A tryptophan on a strand of the target, a DUF4442 domain-containing protein, offers its broad ring to a 65-residue minibinder. Around it lie a second tryptophan, other hydrophobic side chains and several positive charges. Every structure and outcome here is predicted, and none comes from measurement.

Target: MRYSPLALTWLLRVYPPFLFQGIWVKKISPGFKGAEVKIYKTLFNINTNKTLFGGTIFAAADPIFPILLDQYLQMTGFKKTVAWLKSSTIEFKKPGKTSLSYKVELPDQLLSECTEAIRSRGKIVKNFSLEIKDRYDELCAVVRCETYIRDLNFTFPPRNREAGQ

Starting binder: GEVTIRLGPDDSLEIEFDDDDEDVDPEKEFKEFYNLLRSNGVDPESAFEFVKNVAMIFLLIREKN

The predicted pose of the binder on its target:
């Protein structure tokens, strides 16, 4: 289902895992080409040292690349797409003692490459990363996201005997 | 801080936050949310109640330090 950037922003803001974990989407860029997200410290997302739970930090990053790519592809003409995080790593560089934030941008060259790959092969796996920083702009986490994207209307060629090993 | 959220007589959202968050303007954002719901056919009272509930949760769960 395709949303406007504004509608998608509010869907994520009211999504209960985000709302109750203090994850706030500041904006979705025009064309779904980026996003800015803030993670507030709350009574429900801190550990005994009063720093943000690593699980909350990961939850804020988990859906962003799949959602942006899925909506971008639907905006450009793919009628039915699906995307999800196939695998991910998170590296915690320093404790989240303040609110945290991240900003992601999807360059036009990368989007063009993804679009062409989906058009020709029906699916791709693409790796992305983002940096999560505190209010002093100091790096607190790096997330690497292996993202799977598929055009549901693509007709895949029949499997051959060698592909079945 | 204090927050005021009410439905005006012209079906406009009246909202005021006593809030010092330098990154987020909640008054602007929640007015935008109300207008989004209204433009999608949600009646004024239902849009108001939903926006009010989300705004109250947003304020309740944030750290005030």
């Amino acid at each position: 289902m395709r949303y406007s950037p504004l509608a998608l922003t509010w869907l994520l803001r009211v999504y209960p895992p985000f709302l109750f974990q203090g994850i706030w989407v500041k904006k979705i860029s025009p064309g779904f080409k980026g996003a800015e997200v803030k993670i507030y410290k709350t009574l429900f997302n801190i550990n005994t040292n009063k720093t943000l739970f690593g699980g909350t930090i990961f939850a804020a990053a988990d859906p962003i690349f799949p959602i942006l790519l899925d909506q971008y592809l639907q905006m450009t003409g793919f009628k039915k797409t699906v995307a999800w995080l196939k695998s991910s790593t998170i590296e915690f560089k320093k404790p989240g003692k303040t609110s945290l934030s991240y900003k992601v941008e999807l360059p036009d060259q990368l989007l063009s490459e993804c679009t062409e790959a989906i058009r020709s092969r029906g699916k791709i796996v693409k790796n992305f990363s983002l940096e999560i920083k505190d209010r002093y702009d100091e790096l607190c986490a790096v997330v690497r996201c292996e993202t799977y994207i598929r055009d549901l209307n693509f007709t895949f060629p029949p499997r051959n005997r060698e592909a079945g090993q | 801080g204090e927050v005021t959220i009410r439905l005006g007589p012209d079906d406009s959202l009246e909202i005021e936050f006593d809030d010092d968050d330098e990154d987020v303007d909640p008054e602007k954002e929640f007015k935008e949310f109300y207008n989004l719901l209204r433009s999608n056919g949600v009646d004024p009272e239902s849009a108001f109640e939903f926006v009010k509930n989300v705004a109250m949760i947003f304020l309740l769960i944030r750290e005030k330090n």

All mutations are in the binder. Each candidate is built from and compared with the current lead, initially the starting binder.

## Candidate 1

Q: Would a variant with E29K and F30L in helix 1 and V54I in helix 2 outcompete the current lead?

A: No, it is predicted to lose badly. In the lead, binder Glu29 and Phe30 rest against target Trp10 and Trp24, Glu29 pairs with target Arg13, and binder Val54 meets target Val14. The variant cannot be placed reliably, and no single mutation can be blamed.

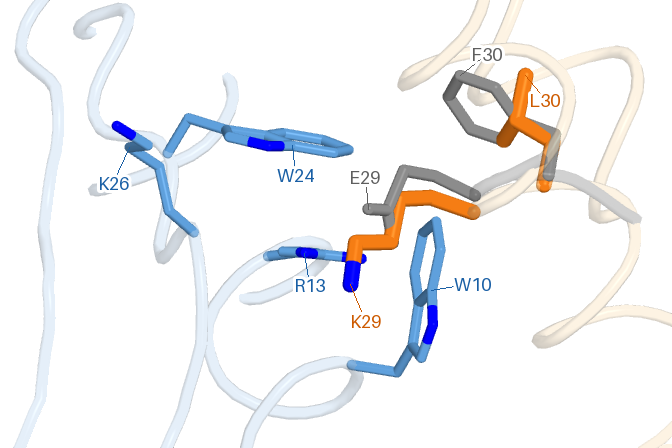
E29K and F30L overlaid on the earlier pose near target Trp10, Arg13 and Trp24, with old side chains gray, new ones orange and target residues blue. Here and below, any dashes link polar atoms that lie close in one sampled model; only those that persist from model to model count as bonds in the text.

## Candidate 2

Q: Does L36F in helix 1 strengthen the binder's hold?

A: No, predicted binding weakens. Binder Leu36 fits against target Leu6 and Trp10. A rigid ring may be too bulky there, though the variant's pose is too uncertain to tell.

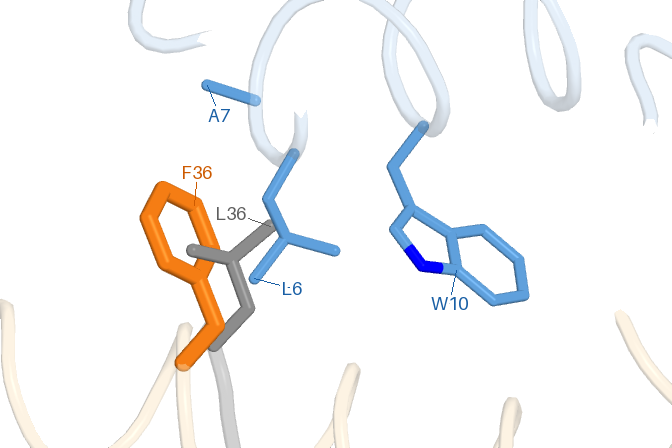
L36F beside target Leu6, Ala7 and Trp10.

## Candidate 3

Q: In the model, does I61V in helix 2 tighten or loosen the complex?

A: It tightens the modelled complex and is carried forward. Binder Ile61 touches target Thr42 and Phe44, whereas valine touches Thr42 and Phe20. Being one carbon smaller may let it settle more comfortably between the target's helix and loop.

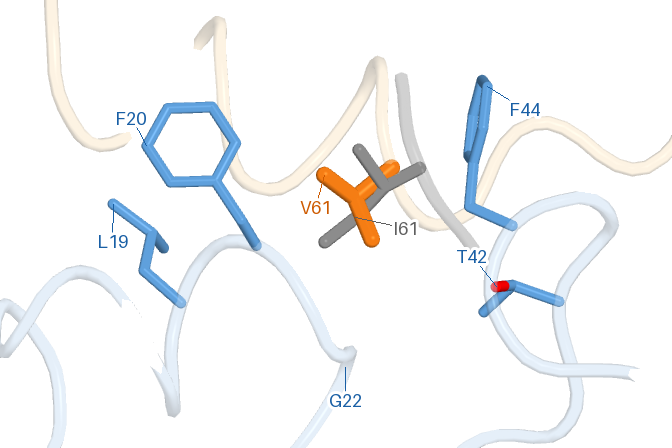
I61V among target Phe20, Thr42 and Phe44.

## Candidate 4

Q: Do F33L in helix 1 and I57F in helix 2 disrupt association?

A: Yes, predicted association suffers severely. Binder Phe33 covers target Trp10 and Val14, while binder Ile57 lies against target Leu19 and Phe20. No trustworthy pose emerges for the variant. Shrinking one side chain, enlarging the other, or both could spoil the fit.

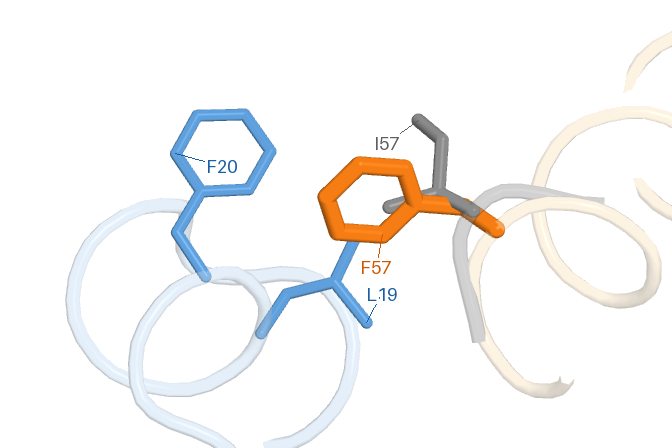
I57F beside target Leu19 and Phe20.

## Candidate 5

Q: Does D20P improve or worsen binding?

A: Neither; it looks neutral in the prediction, so the lead stays. Neither aspartate nor proline makes lasting contact with the target from this loop position.

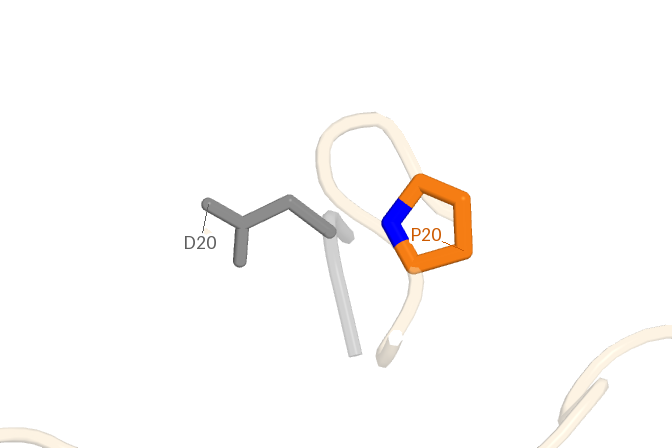
D20P, with no target residue near enough to draw.

## Candidate 6

Q: Would a variant with F58I in helix 2 and E63R in the following loop outcompete the current lead?

A: Plausibly not; they are predicted to be evenly matched, and the lead stays. Binder Phe58 contacts target Trp24 and Tyr40, while isoleucine contacts Leu19 and Trp24. Binder position 63 only grazes target Leu43 either way.

Elsewhere, binder Arg62 gains a hydrogen bond to target Tyr40, but binder Glu29 and Phe30 lose packing against the target's tryptophans. Gains and losses may cancel.

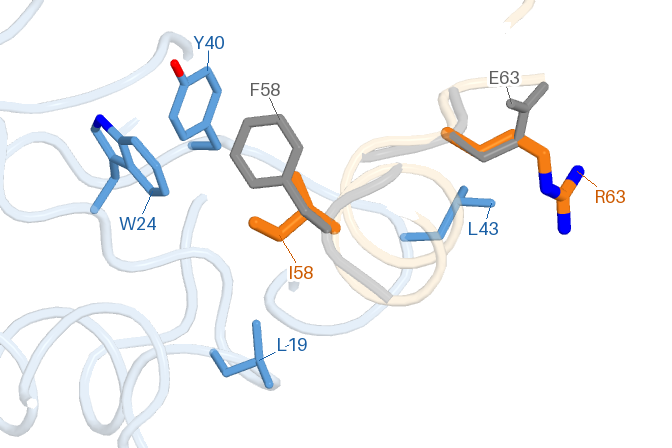
F58I and E63R with target Leu19, Trp24, Tyr40 and Leu43.

## Candidate 7

Q: Does V24I, in the loop before helix 1, strengthen the binder's hold?

A: Yes, predicted binding strengthens, making this the current lead. Isoleucine keeps valine's contact with target Trp24 and also reaches target Lys26. Its extra carbon probably covers more of the strand's surface.

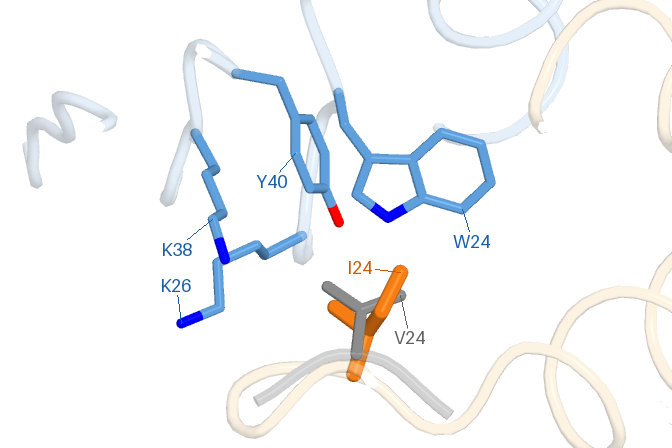
V24I near target Trp24, Lys26, Lys38 and Tyr40.

## Candidate 8

Q: Does K64L, in the binder's tail, tighten or loosen the modelled complex?

A: It loosens the modelled complex greatly. The lysine has no steady partner, whereas leucine lies against target Leu43 and Phe44. That looks favorable, so these contacts do not explain the result.

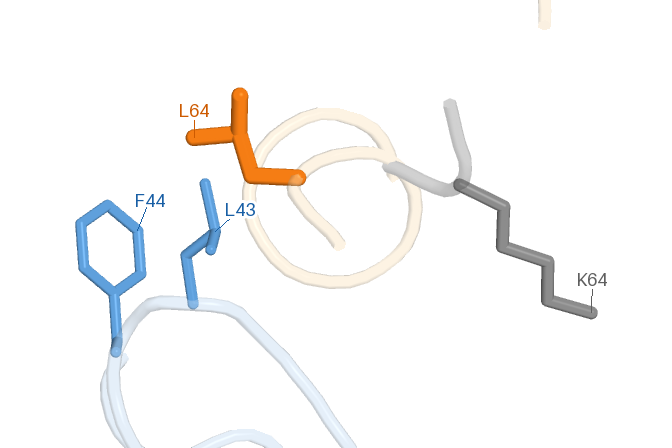
K64L near target Leu43 and Phe44, with the old binder overlaid on the new pose.

## Candidate 9

Q: Do F58W and L60F in helix 2, together with K64L, disrupt association?

A: No, predicted association is about unchanged, and the lead stays. Binder Trp58 adds target Tyr40 to the existing Trp24 contact, and binder Phe60 rests on target Phe44, which leucine only brushes. Binder Leu64 again meets target Leu43 and Phe44, now with a backbone hydrogen bond to Leu43. Since K64L alone does badly, the aromatic pair seems to compensate.

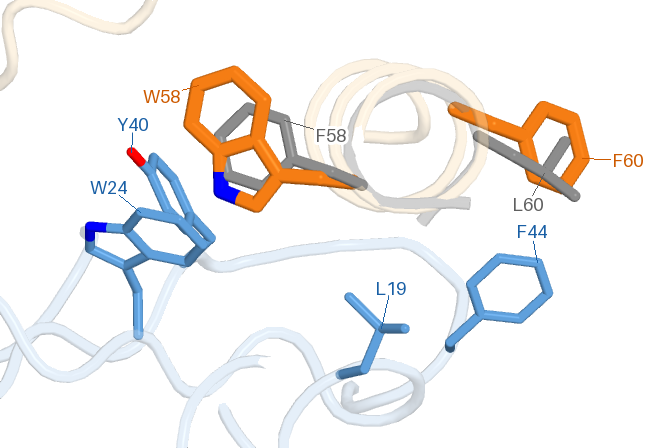
F58W and L60F with target Leu19, Trp24, Tyr40 and Phe44.

## Candidate 10

Q: Does I57L improve or worsen binding?

A: It worsens predicted binding. Both isomers touch target Leu19 and Phe20 from helix 2, so the contacts offer no explanation. Isoleucine's branching nearer the backbone may simply fit better.

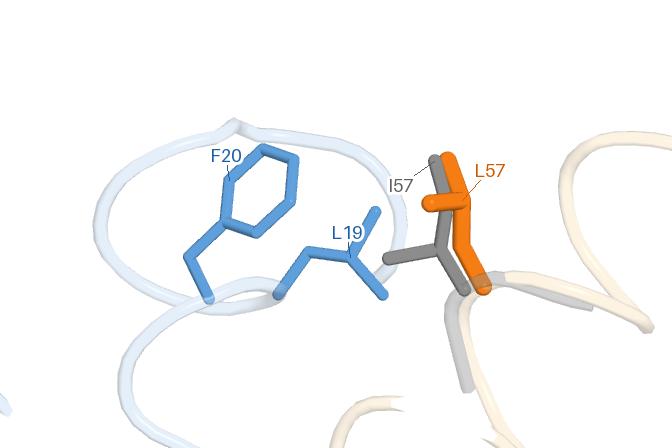
I57L beside target Leu19 and Phe20.

## Candidate 11

Q: Would a variant with E2G near the N-terminus and E45K and F58W in helix 2 outcompete the current lead?

A: Yes, it is predicted to, and all three mutations are kept. Binder positions 2 and 45 have no stable target contact before or after. Binder Trp58 sits on target Trp24 as phenylalanine does, while binder Glu29 loses touch with that ring. The larger indole may bury more surface, but its contribution is not isolated.

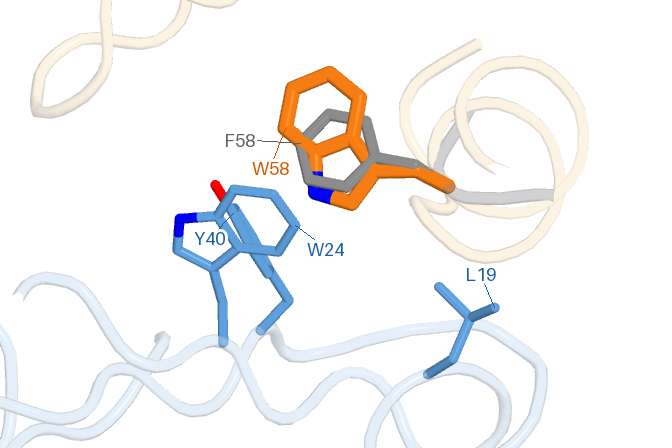
F58W among target Leu19, Trp24 and Tyr40.

## Candidate 12

Q: Does L13F in strand 2 strengthen the binder's hold?

A: No, predicted binding stays roughly level, and the mutation is dropped. Neither side chain engages the target. Binder Asp23 gains packing against target Lys38, to no evident benefit.

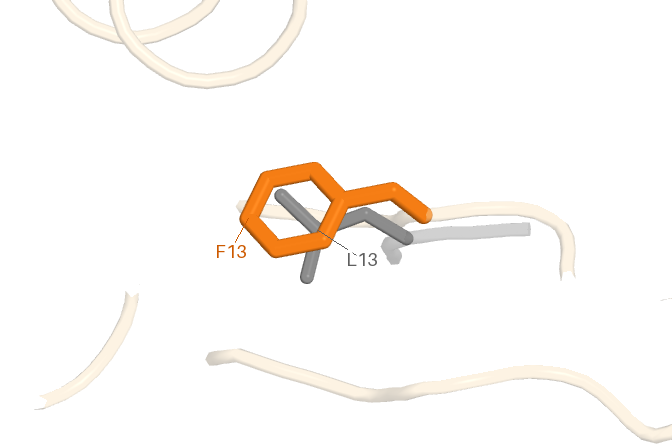
L13F, with no target residue near enough to draw.

## Candidate 13

Q: Does E29K alone tighten or loosen the modelled complex?

A: The modelled complex becomes much looser. Lysine still touches target Trp10 and adds Trp24, but the salt bridge to target Arg13 disappears. Binder Glu32 also loses its contact with target Leu6 and its hydrogen bond to target Trp10. A positive charge beside the arginine probably turns attraction into repulsion, unsettling helix 1.

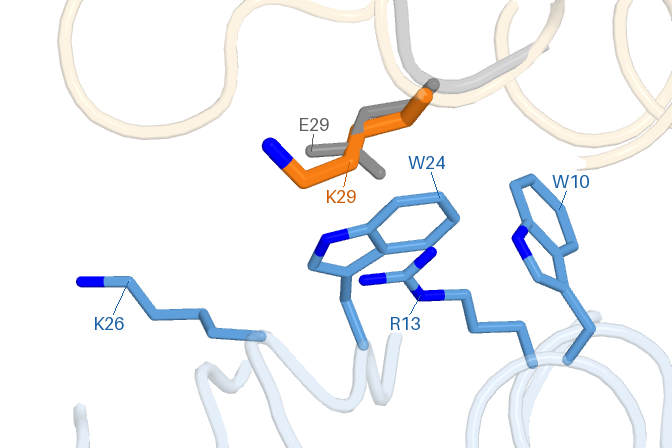
E29K near target Trp10, Arg13, Trp24 and Lys26.

## Candidate 14

Q: Do L59A and L60F in helix 2 disrupt association?

A: No, predicted association improves, and both join the current lead. Binder position 59 has no steady target contact either way, while binder Phe60 turns a glancing touch on target Phe44 into proper packing. Binder Glu22 also gains a salt bridge to target Arg135. Contact between the two rings is a plausible cause, although neither mutation is tested alone.

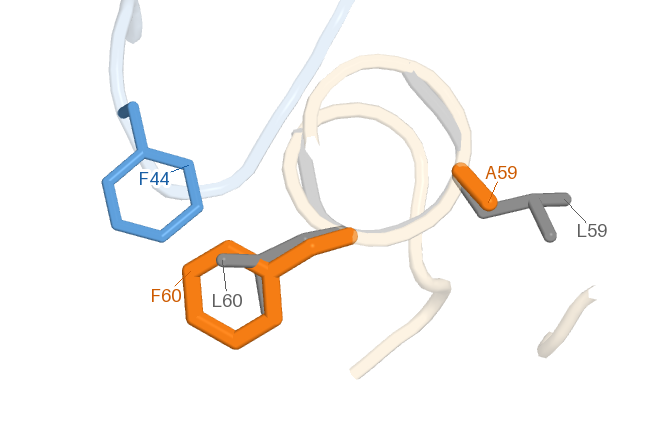
L60F and L59A with target Phe44.

## Candidate 15

Q: Does F33W in helix 1 improve or worsen binding?

A: It worsens predicted binding sharply. Tryptophan keeps phenylalanine's contacts with target Trp10 and Val14, but neighboring binder Glu32 loses its hold on target Leu6, Trp10 and Arg13. The larger ring may push this part of the helix out of place.

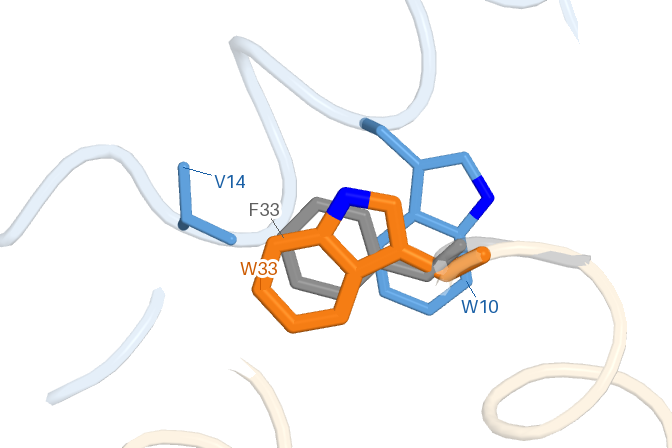
F33W beside target Trp10 and Val14.

## Candidate 16

Q: Would the W58A variant outcompete the current lead?

A: No, it is expected to lose by a wide margin. In this lead, binder Trp58 spans target Leu19, Trp24 and Tyr40, whereas alanine hardly reaches Leu19. Binder Arg62 now touches target Trp24 and the loop contacts shuffle, but this apparently cannot replace the missing hydrophobic bulk.

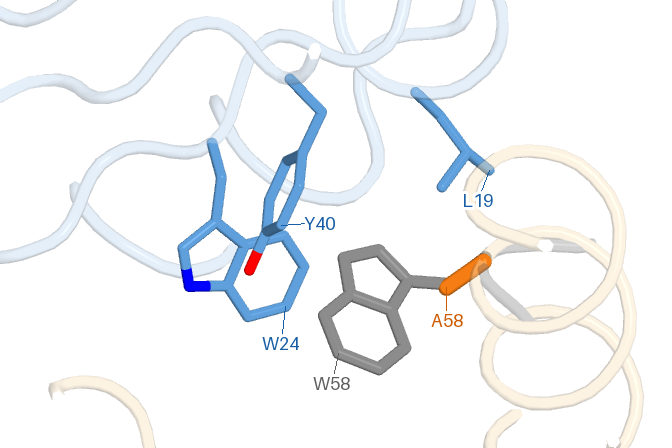
W58A among target Leu19, Trp24 and Tyr40.

## What this target wants

The best design is candidate 14, carrying E2G, V24I, E45K, F58W, L59A, L60F and I61V. It is predicted to bind far better than the start, with a confidently modelled interface.

Final binder: GGVTIRLGPDDSLEIEFDDDDEDIDPEKEFKEFYNLLRSNGVDPKSAFEFVKNVAMIWAFVREKN

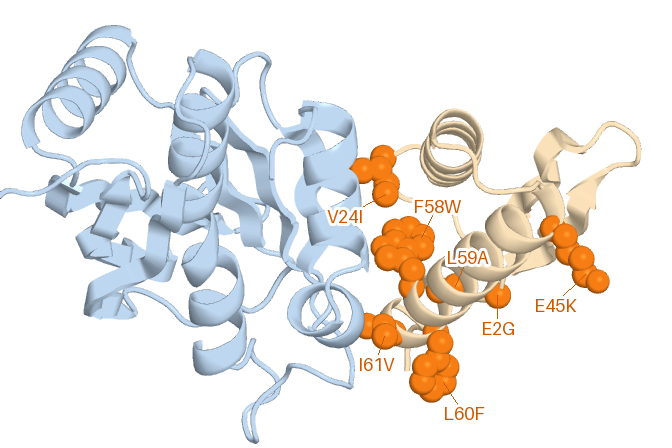
The final complex, with the target pale blue, the binder pale orange and side chains that differ from the start as orange spheres.

On binder helix 1, the predictions favor Glu29 facing target Arg13, with Phe33 and Leu36 against target Trp10. Binder Phe30 and Glu32 complete this face, though neither is tested alone. In the preceding loop, isoleucine is favored at binder position 24 against target Trp24, while nearby acidic residues pair with target Lys38 and Arg135.

On binder helix 2, the predictions favor isoleucine at 57, a substantial hydrophobic side chain at 58 and compact valine at 61. Binder Trp58 and Phe60 both belong to the best design, but each arrives alongside other mutations.

The predictions argue against lysine at binder position 29, tryptophan at 33, phenylalanine at 36, alanine at 58, leucine at 57 and K64L on its own. They favor matched charges and closely fitted hydrophobic shapes over simply adding contacts.